The target is a WXG100 family type VII secretion target from Nocardioides, or possibly one domain of that protein.

Target sequence: MAGPDGSISIDHGSIEAQARNLGDLKNELENAVQTTSGQIQSLYDSGAFKGLSGTSFQEIFARWNKESGDLFAVIDEFVTYLGKASAAFSEVDQAFTIKL

The site was a largely hydrophobic helical surface, running from L29 and V33 past W64 to I40 and I60, with charged residues along its edges and a loop, A48 to S53, at one end. The binder, a 76-residue minibinder, lay against it with two helices and their connecting loop.

Starting binder: SRELAKIASKFFASILVRLARVAARSPENPEEALRGVLGLVENLIEQFEEIDPEALGDLEDARDEVREMLREVENQ

Predicted complex (target, then binder):
Amino acid sequence: MAGPDGSISIDHGSIEAQARNLGDLKNELENAVQTTSGQIQSLYDSGAFKGLSGTSFQEIFARWNKESGDLFAVIDEFVTYLGKASAAFSEVDQAFTIKL
Amino acid sequence: SRELAKIASKFFASILVRLARVAARSPENPEEALRGVLGLVENLIEQFEEIDPEALGDLEDARDEVREMLREVENQ
């Protein structure tokens, strides 16, 4: 529900909450990727892929690292965008400061 | 958001299935390699249960696909 003056302060706070939720999700996904990356490396080091071309494994692992990084960059861009949207709403609110 | 968790799950599942296909072609012990990849998928499922259990579908499909590859190798 909008405030008594009809300001968009509720939308401003909701945008910030969404940005925090995305940051939390990014942290959880980073932990999962880091854990999985370590497990992939350990599997390689165990000799499980011995006899296969090393380039086949290295290509897949490079793709894993690149695509996870691309995902995190997209999340960062979205968080930045929400931050800019929140700041723009705050600027409008300050221009019409409610004195009561 | 849930959409991002589902996208991540699909991406991770896709890469791990590709790794499993390479593992299945291991000339020395494809069963050991495939069990290793299955373990990776199962551990990631455990982590995603905590992150967003509604995003598990693609990882569960990957687990089933890797299990099928393992059965095929074991029957050769």

Nothing was measured here: all structures and outcomes are computational predictions. Each mutant was built on the best design so far, called the reference, and compared with it.

## Mutant 1: position 11

With F to N at position 11, the predicted grip on the target was no tighter or looser than before. In the binder's first helix, the phenylalanine had rested against the target's E67 and S68, whereas asparagine only grazed E67. The ring apparently contributed little beside these polar residues.

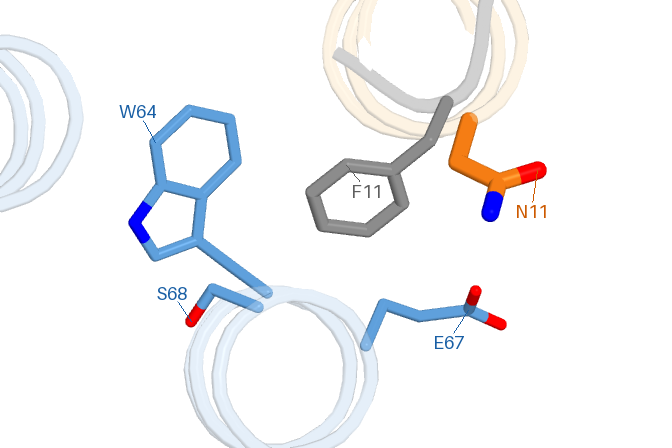
F to N at position 11 near target W64, E67 and S68, with the old side chain gray, the new one orange and target residues blue. These views use one predicted model apiece and draw its polar contacts as dashes; the discussion ignores those that don't recur across predictions.

## Mutant 2: positions 37 and 47

According to the model, V to A at position 37 with Q to L at position 47 decreased binding. Both sit in the second helix. Alanine lost valine's light touch on target F49, while leucine kept glutamine's contact with target A32 and added T35. Either substitution could have caused the loss.

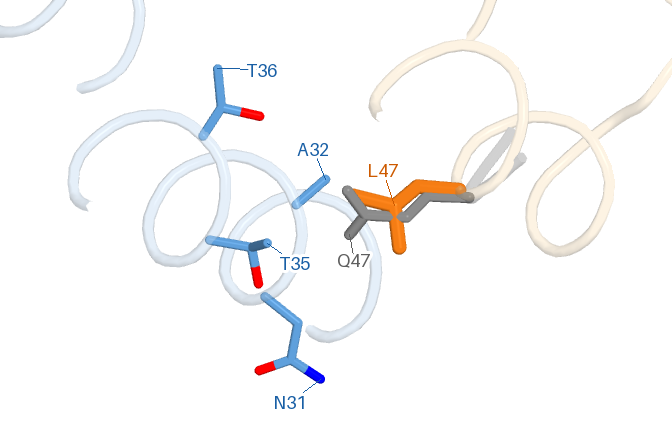
Q to L at position 47, with target N31, A32, T35 and T36.

## Mutant 3: position 27

Consider P to A at position 27, in the binder's loop. Predicted affinity rose, and this mutant became the reference. Proline had pressed against target G51 and L52, which alanine merely brushed, but the neighbors rearranged. Binder V22 and S26 settled onto L52, and R18 onto I60, while V22 and A23 stopped packing against F49, and L19 against F57. Removing the rigid proline may have let the binder seat itself better.

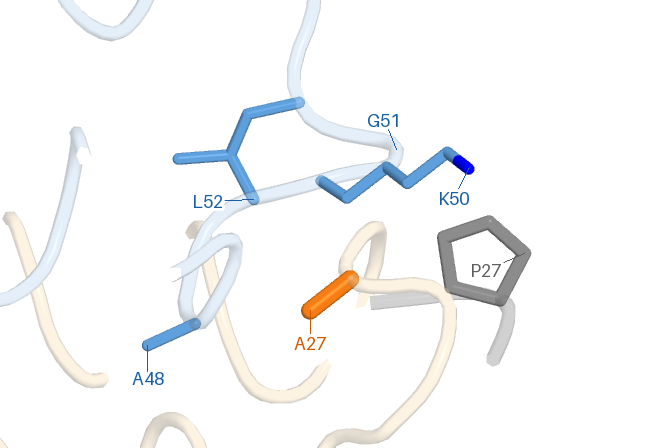
P to A at position 27, with the old binder laid onto the new pose beside target A48, K50, G51 and L52.

## Mutant 4: positions 29 and 36

The binder carrying N to D at position 29 and G to T at position 36 showed a large loss of predicted affinity. In the loop, a faint contact with target A48 gave way to one with K50. In the second helix, threonine leaned on target L43, which glycine had hardly reached, and binder E32 lost its contact with A48. These modest shifts do not explain so large a drop.

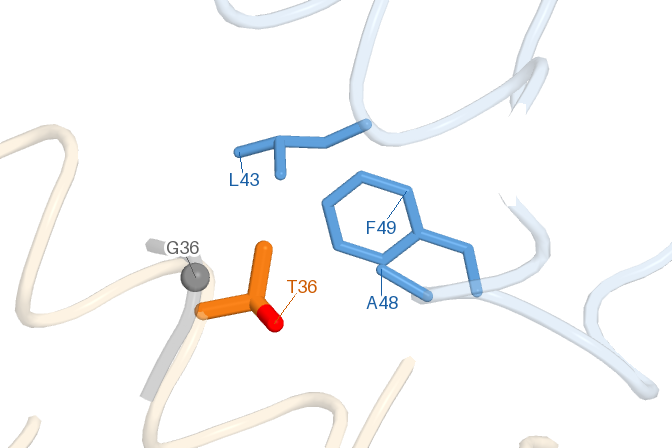
G to T at position 36, with target L43, A48 and F49.

## Mutant 5: positions 5 and 44

Given A to V at position 5 and L to M at position 44, the mutant was expected to roughly equal the reference. Valine, in the first helix, filled out a marginal contact with target L25. Methionine, in the second, nestled against target V33, T36 and W64, where leucine had made only glancing contacts. Binder A8 lost its packing on L29, however, which may have offset the gains.

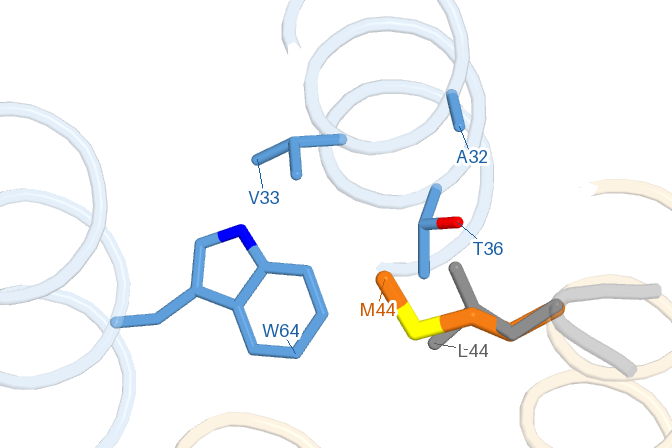
L to M at position 44, with target A32, V33, T36 and W64.

## Mutant 6: position 16

With L to K at position 16, the predicted grip was far looser than before. The leucine had lain against target W64 from the first helix, and with lysine the binder could not be placed reliably. Burying a charge in this hydrophobic patch was probably too costly.

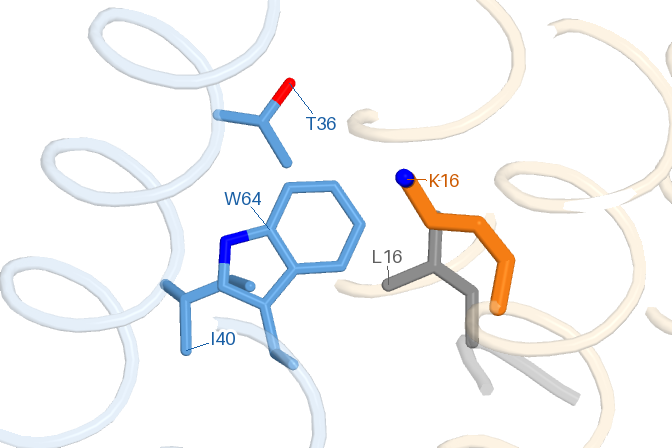
L to K at position 16, with target T36, I40 and W64.

## Mutant 7: positions 15 and 33

In the model, I to L at position 15 with A to S at position 33 decreased binding. Leucine kept isoleucine's contacts with target R63 and W64 but lost E67. Serine stayed against target F49 and added a hydrogen bond to the A48 backbone, while binder S26 came off L52. A new hydrogen bond need not pay off, since its partners must first give up water, though neither substitution was isolated.

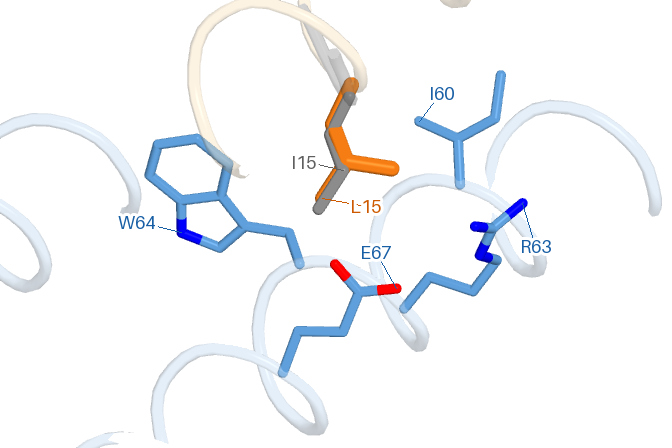
I to L at position 15, with target I60, R63, W64 and E67.

## Mutant 8: positions 28 and 51

Take E to D at position 28 and I to V at position 51. Predicted affinity fell relative to the reference. Both side chains became shorter, yet the loop aspartate kept its packing and backbone hydrogen bond with target K50, and the valine in the second helix still met target E28. The contacts leave the loss unexplained.

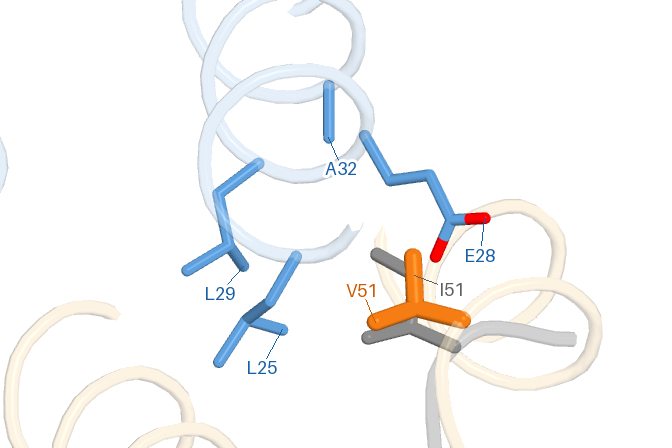
I to V at position 51, with target L25, E28, L29 and A32.

## Mutant 9: positions 32 and 33

The binder with E to A at position 32 and A to K at position 33 showed a steep loss of predicted affinity. These second-helix residues had rested on target A48 and F49, respectively, and the mutant had no trustworthy bound arrangement. A long, charged lysine may not fit where alanine met F49, but losing the glutamate could also have mattered.

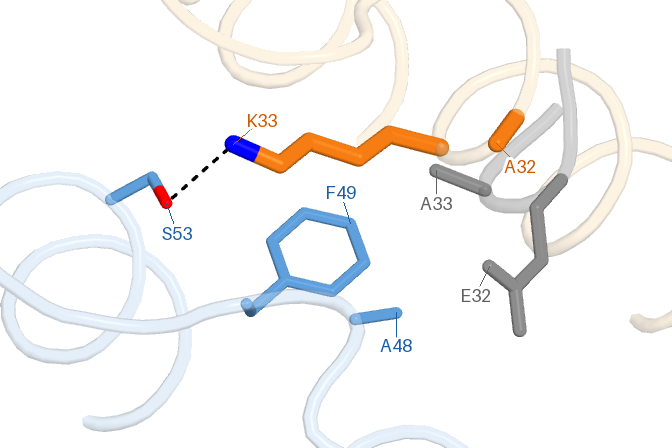
E to A at position 32 and A to K at position 33, with target A48, F49 and S53.

## Mutant 10: position 44

Given L to I at position 44, the mutant was expected to fall short of the reference. Isoleucine kept leucine's light contacts with target T36 and W64 but lost A32. Unlike leucine and the methionine tolerated in mutant 5, it branches next to the backbone, which may suit this helical position less well.

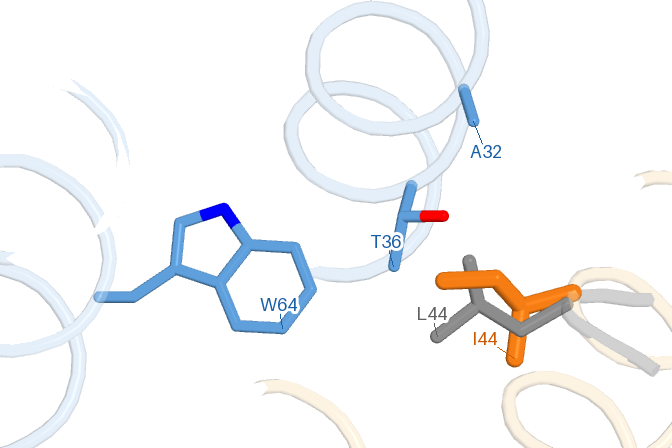
L to I at position 44, with target A32, T36 and W64.

## Mutant 11: position 16

With L to R at position 16, the modelled grip was much looser. Leucine's packing against target W64 gave way to a complex too uncertain to interpret. Arginine can stack on tryptophan in other settings, but here it fared like lysine, suggesting that this spot rejects a long, positive side chain.

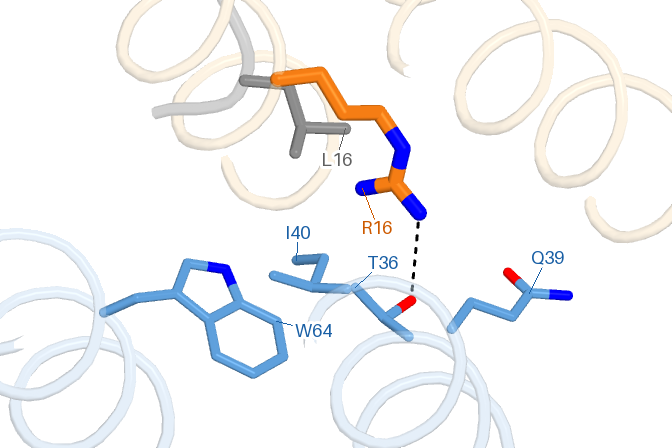
L to R at position 16, with target T36, Q39, I40 and W64.

## Mutant 12: positions 4 and 22

According to the model, L to V at position 4 with V to A at position 22 left binding essentially unaffected. Near the start of the first helix, valine traded leucine's contact with target F78 for L25 and I75. Near its end, alanine kept target L52 but lost I60, and binder I15 also slipped off E67. Both positions seemed able to take smaller hydrophobic residues.

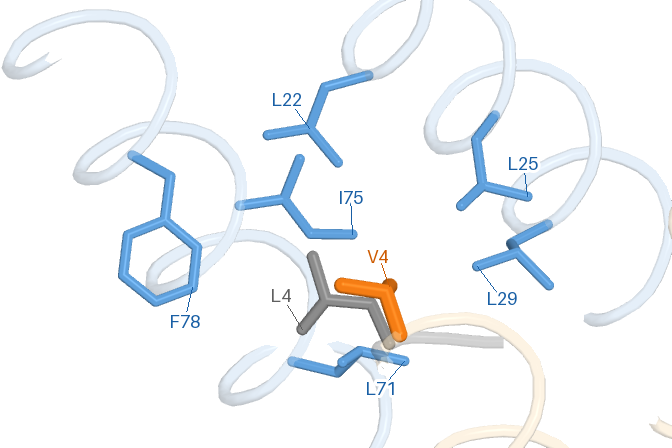
L to V at position 4, with target L22, L25, L29, L71, I75 and F78.

## Mutant 13: position 5

Consider A to V at position 5, this time alone. Predicted affinity was neither raised nor lowered appreciably. Valine again sat more snugly on target L25, and the second helix gained contacts with T35, A32 and L29. Binder A8 again lost L29, so the extra bulk may simply have redistributed the packing.

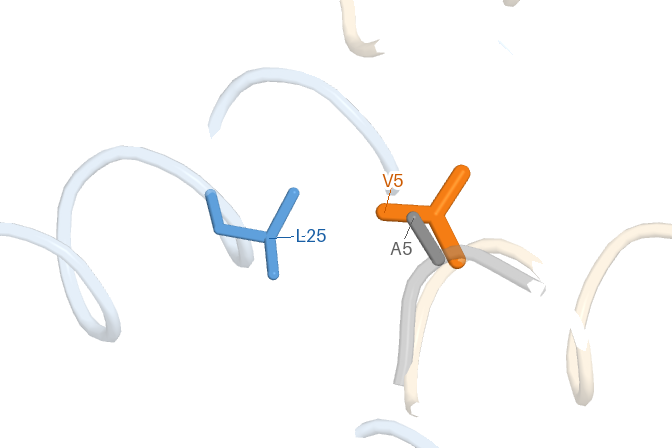
A to V at position 5, with target L25.

## Mutant 14: positions 15 and 22

The binder carrying I to V at position 15 and V to E at position 22 showed no real change in predicted affinity. At 15, valine kept target W64 but lost R63 and E67. At 22, glutamate preserved the contacts with L52 and I60, perhaps through its hydrocarbon stem. Binder F11 gained packing on W64 as L16 lost it, hinting that the earlier trouble at 16 went beyond a missing contact.

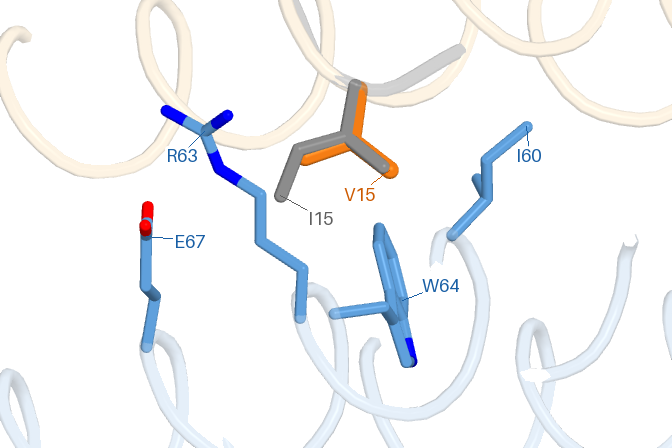
I to V at position 15, with target I60, R63, W64 and E67.

## Mutant 15: positions 32 and 40

Given E to V at position 32 and L to H at position 40, the mutant was expected to fall far short of the reference. Glutamate had touched target A48, and leucine had covered Q39, I40 and L43, but the mutant's placement was unreliable. A polar histidine on that greasy patch is a plausible cause. Still, mutant 9 also replaced E32, so its loss cannot be dismissed.

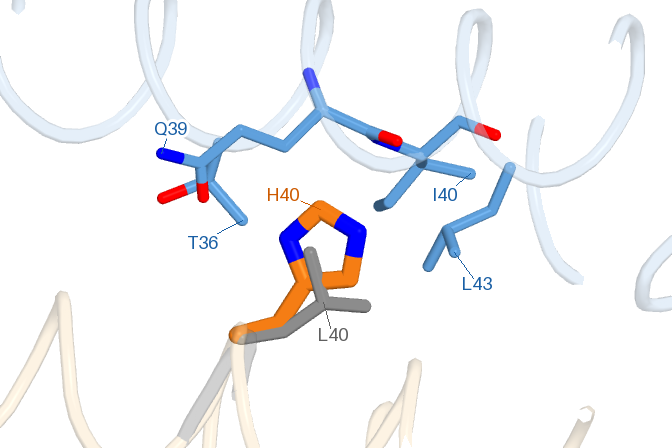
L to H at position 40, with the mutant laid onto the earlier design's pose beside target T36, Q39, I40 and L43.

## Mutant 16: positions 11 and 26

With F to K at position 11 and S to E at position 26, the predicted grip was tighter, and this mutant became the reference. Phenylalanine by now only skimmed target E67, whereas lysine formed a salt bridge with it. At the end of the first helix, glutamate kept serine's contact with L52 and added hydrogen bonds to target S56 and the S53 backbone. Binder E28 also gained a salt bridge with K50, and I51 packed against L29. Both substitutions found complementary polar partners, but their contributions cannot be separated.

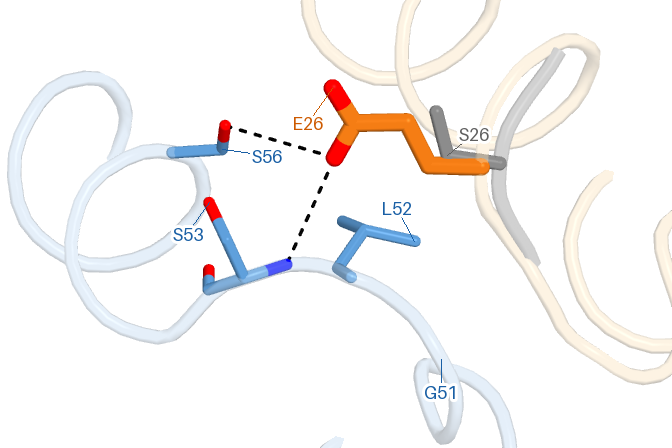
S to E at position 26, with target G51, L52, S53 and S56.

## Mutant 17: positions 23 and 36

In the model, A to V at position 23 with G to D at position 36 left binding about the same. Alanine had just brushed target L52, while valine reached F49, and aspartate sat more firmly on L43 than glycine had. In exchange, the binder lost its salt bridge to K50, its hydrogen bond from N43 to Q39 and the contact of E32 with A48. Gains and losses may have cancelled, and glycine did not appear essential at 36.

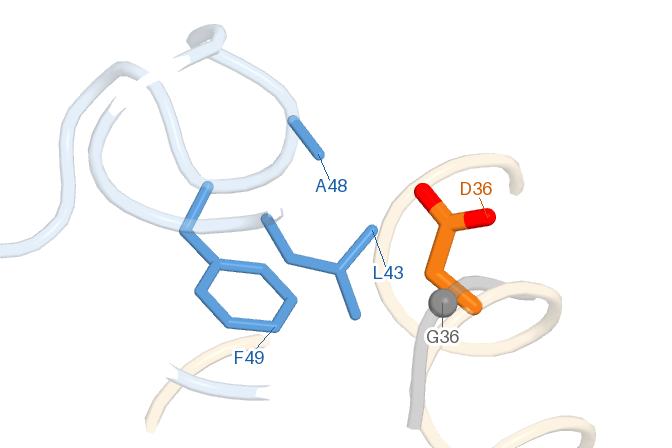
G to D at position 36, with target L43, A48 and F49.

## Mutant 18: positions 1 and 40

Take S to P at position 1 and L to V at position 40. Predicted affinity was lowered. At the binder's tip, proline rested on target L22, which serine had only grazed. Valine kept target I40 but no longer reached Q39 or L43. That shrunken footprint is the likelier cause, although the proline may have contributed.

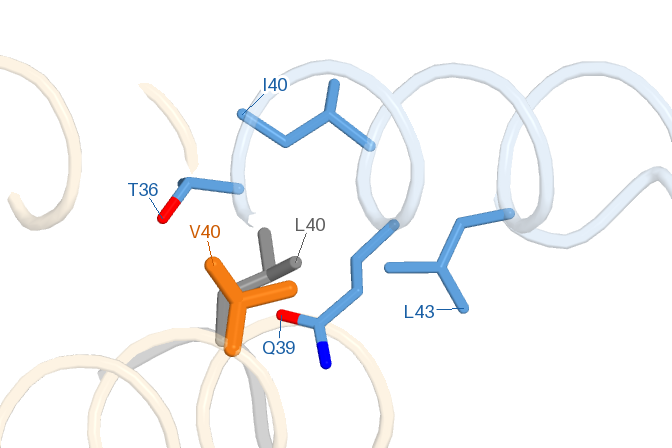
L to V at position 40, with target T36, Q39, I40 and L43.

## Mutant 19: position 8

The binder carrying G in place of A at position 8 showed little change in predicted affinity. Alanine had packed against target L29 from the first helix, while glycine only faintly touched L71. As mutants 5 and 13 had hinted, this small contact seemed dispensable.

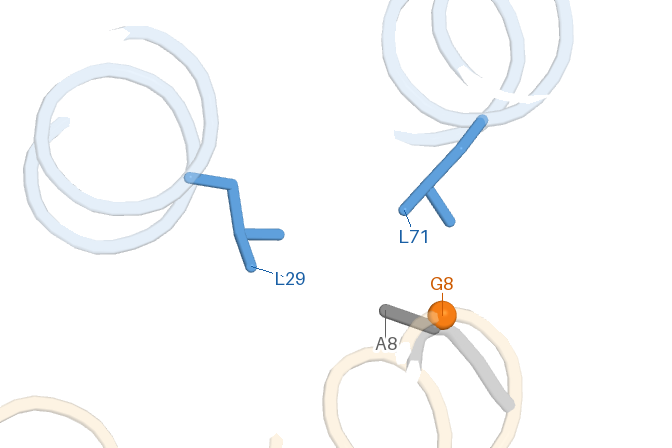
A to G at position 8, with target L29 and L71.

## What the target wants

The best design was mutant 16, which carried P to A at position 27, F to K at position 11 and S to E at position 26. It was predicted to bind far better than the starting design, with a confidently modelled interface.

Final binder: SRELAKIASKKFASILVRLARVAAREAENPEEALRGVLGLVENLIEQFEEIDPEALGDLEDARDEVREMLREVENQ

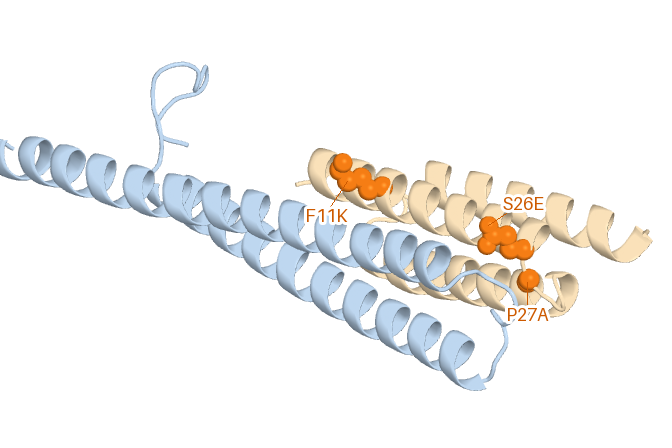
The whole final complex, with the target pale blue, the binder pale orange and side chains that differ from the start as orange spheres.

The predictions favor a hydrophobic center. Binder F12, I15 and L16 covered target W64, L19 lay on F49 and I60, and L40 spanned Q39, I40 and L43. F48 and I51 met L29, although F12, L19 and F48 were never varied. Leucine looks the safest choice at 16 and 40, with leucine or methionine at 44 and a small residue at 33, facing F49.

Around that center, the predictions favor polar partners: lysine at 11 for target E67, glutamate at 26 for S53 and S56, and glutamate at 28 for K50, with alanine rather than proline at 27. Positions 4, 5, 8 and 22 accepted changes without predicted benefit.

The clearest things to avoid are lysine or arginine at 16 and isoleucine at 44. With less certainty, because they came from paired substitutions, the predictions also argue against a shorter or polar residue at 40, lysine at 33, replacing E32, and combining aspartate at 29 with threonine at 36.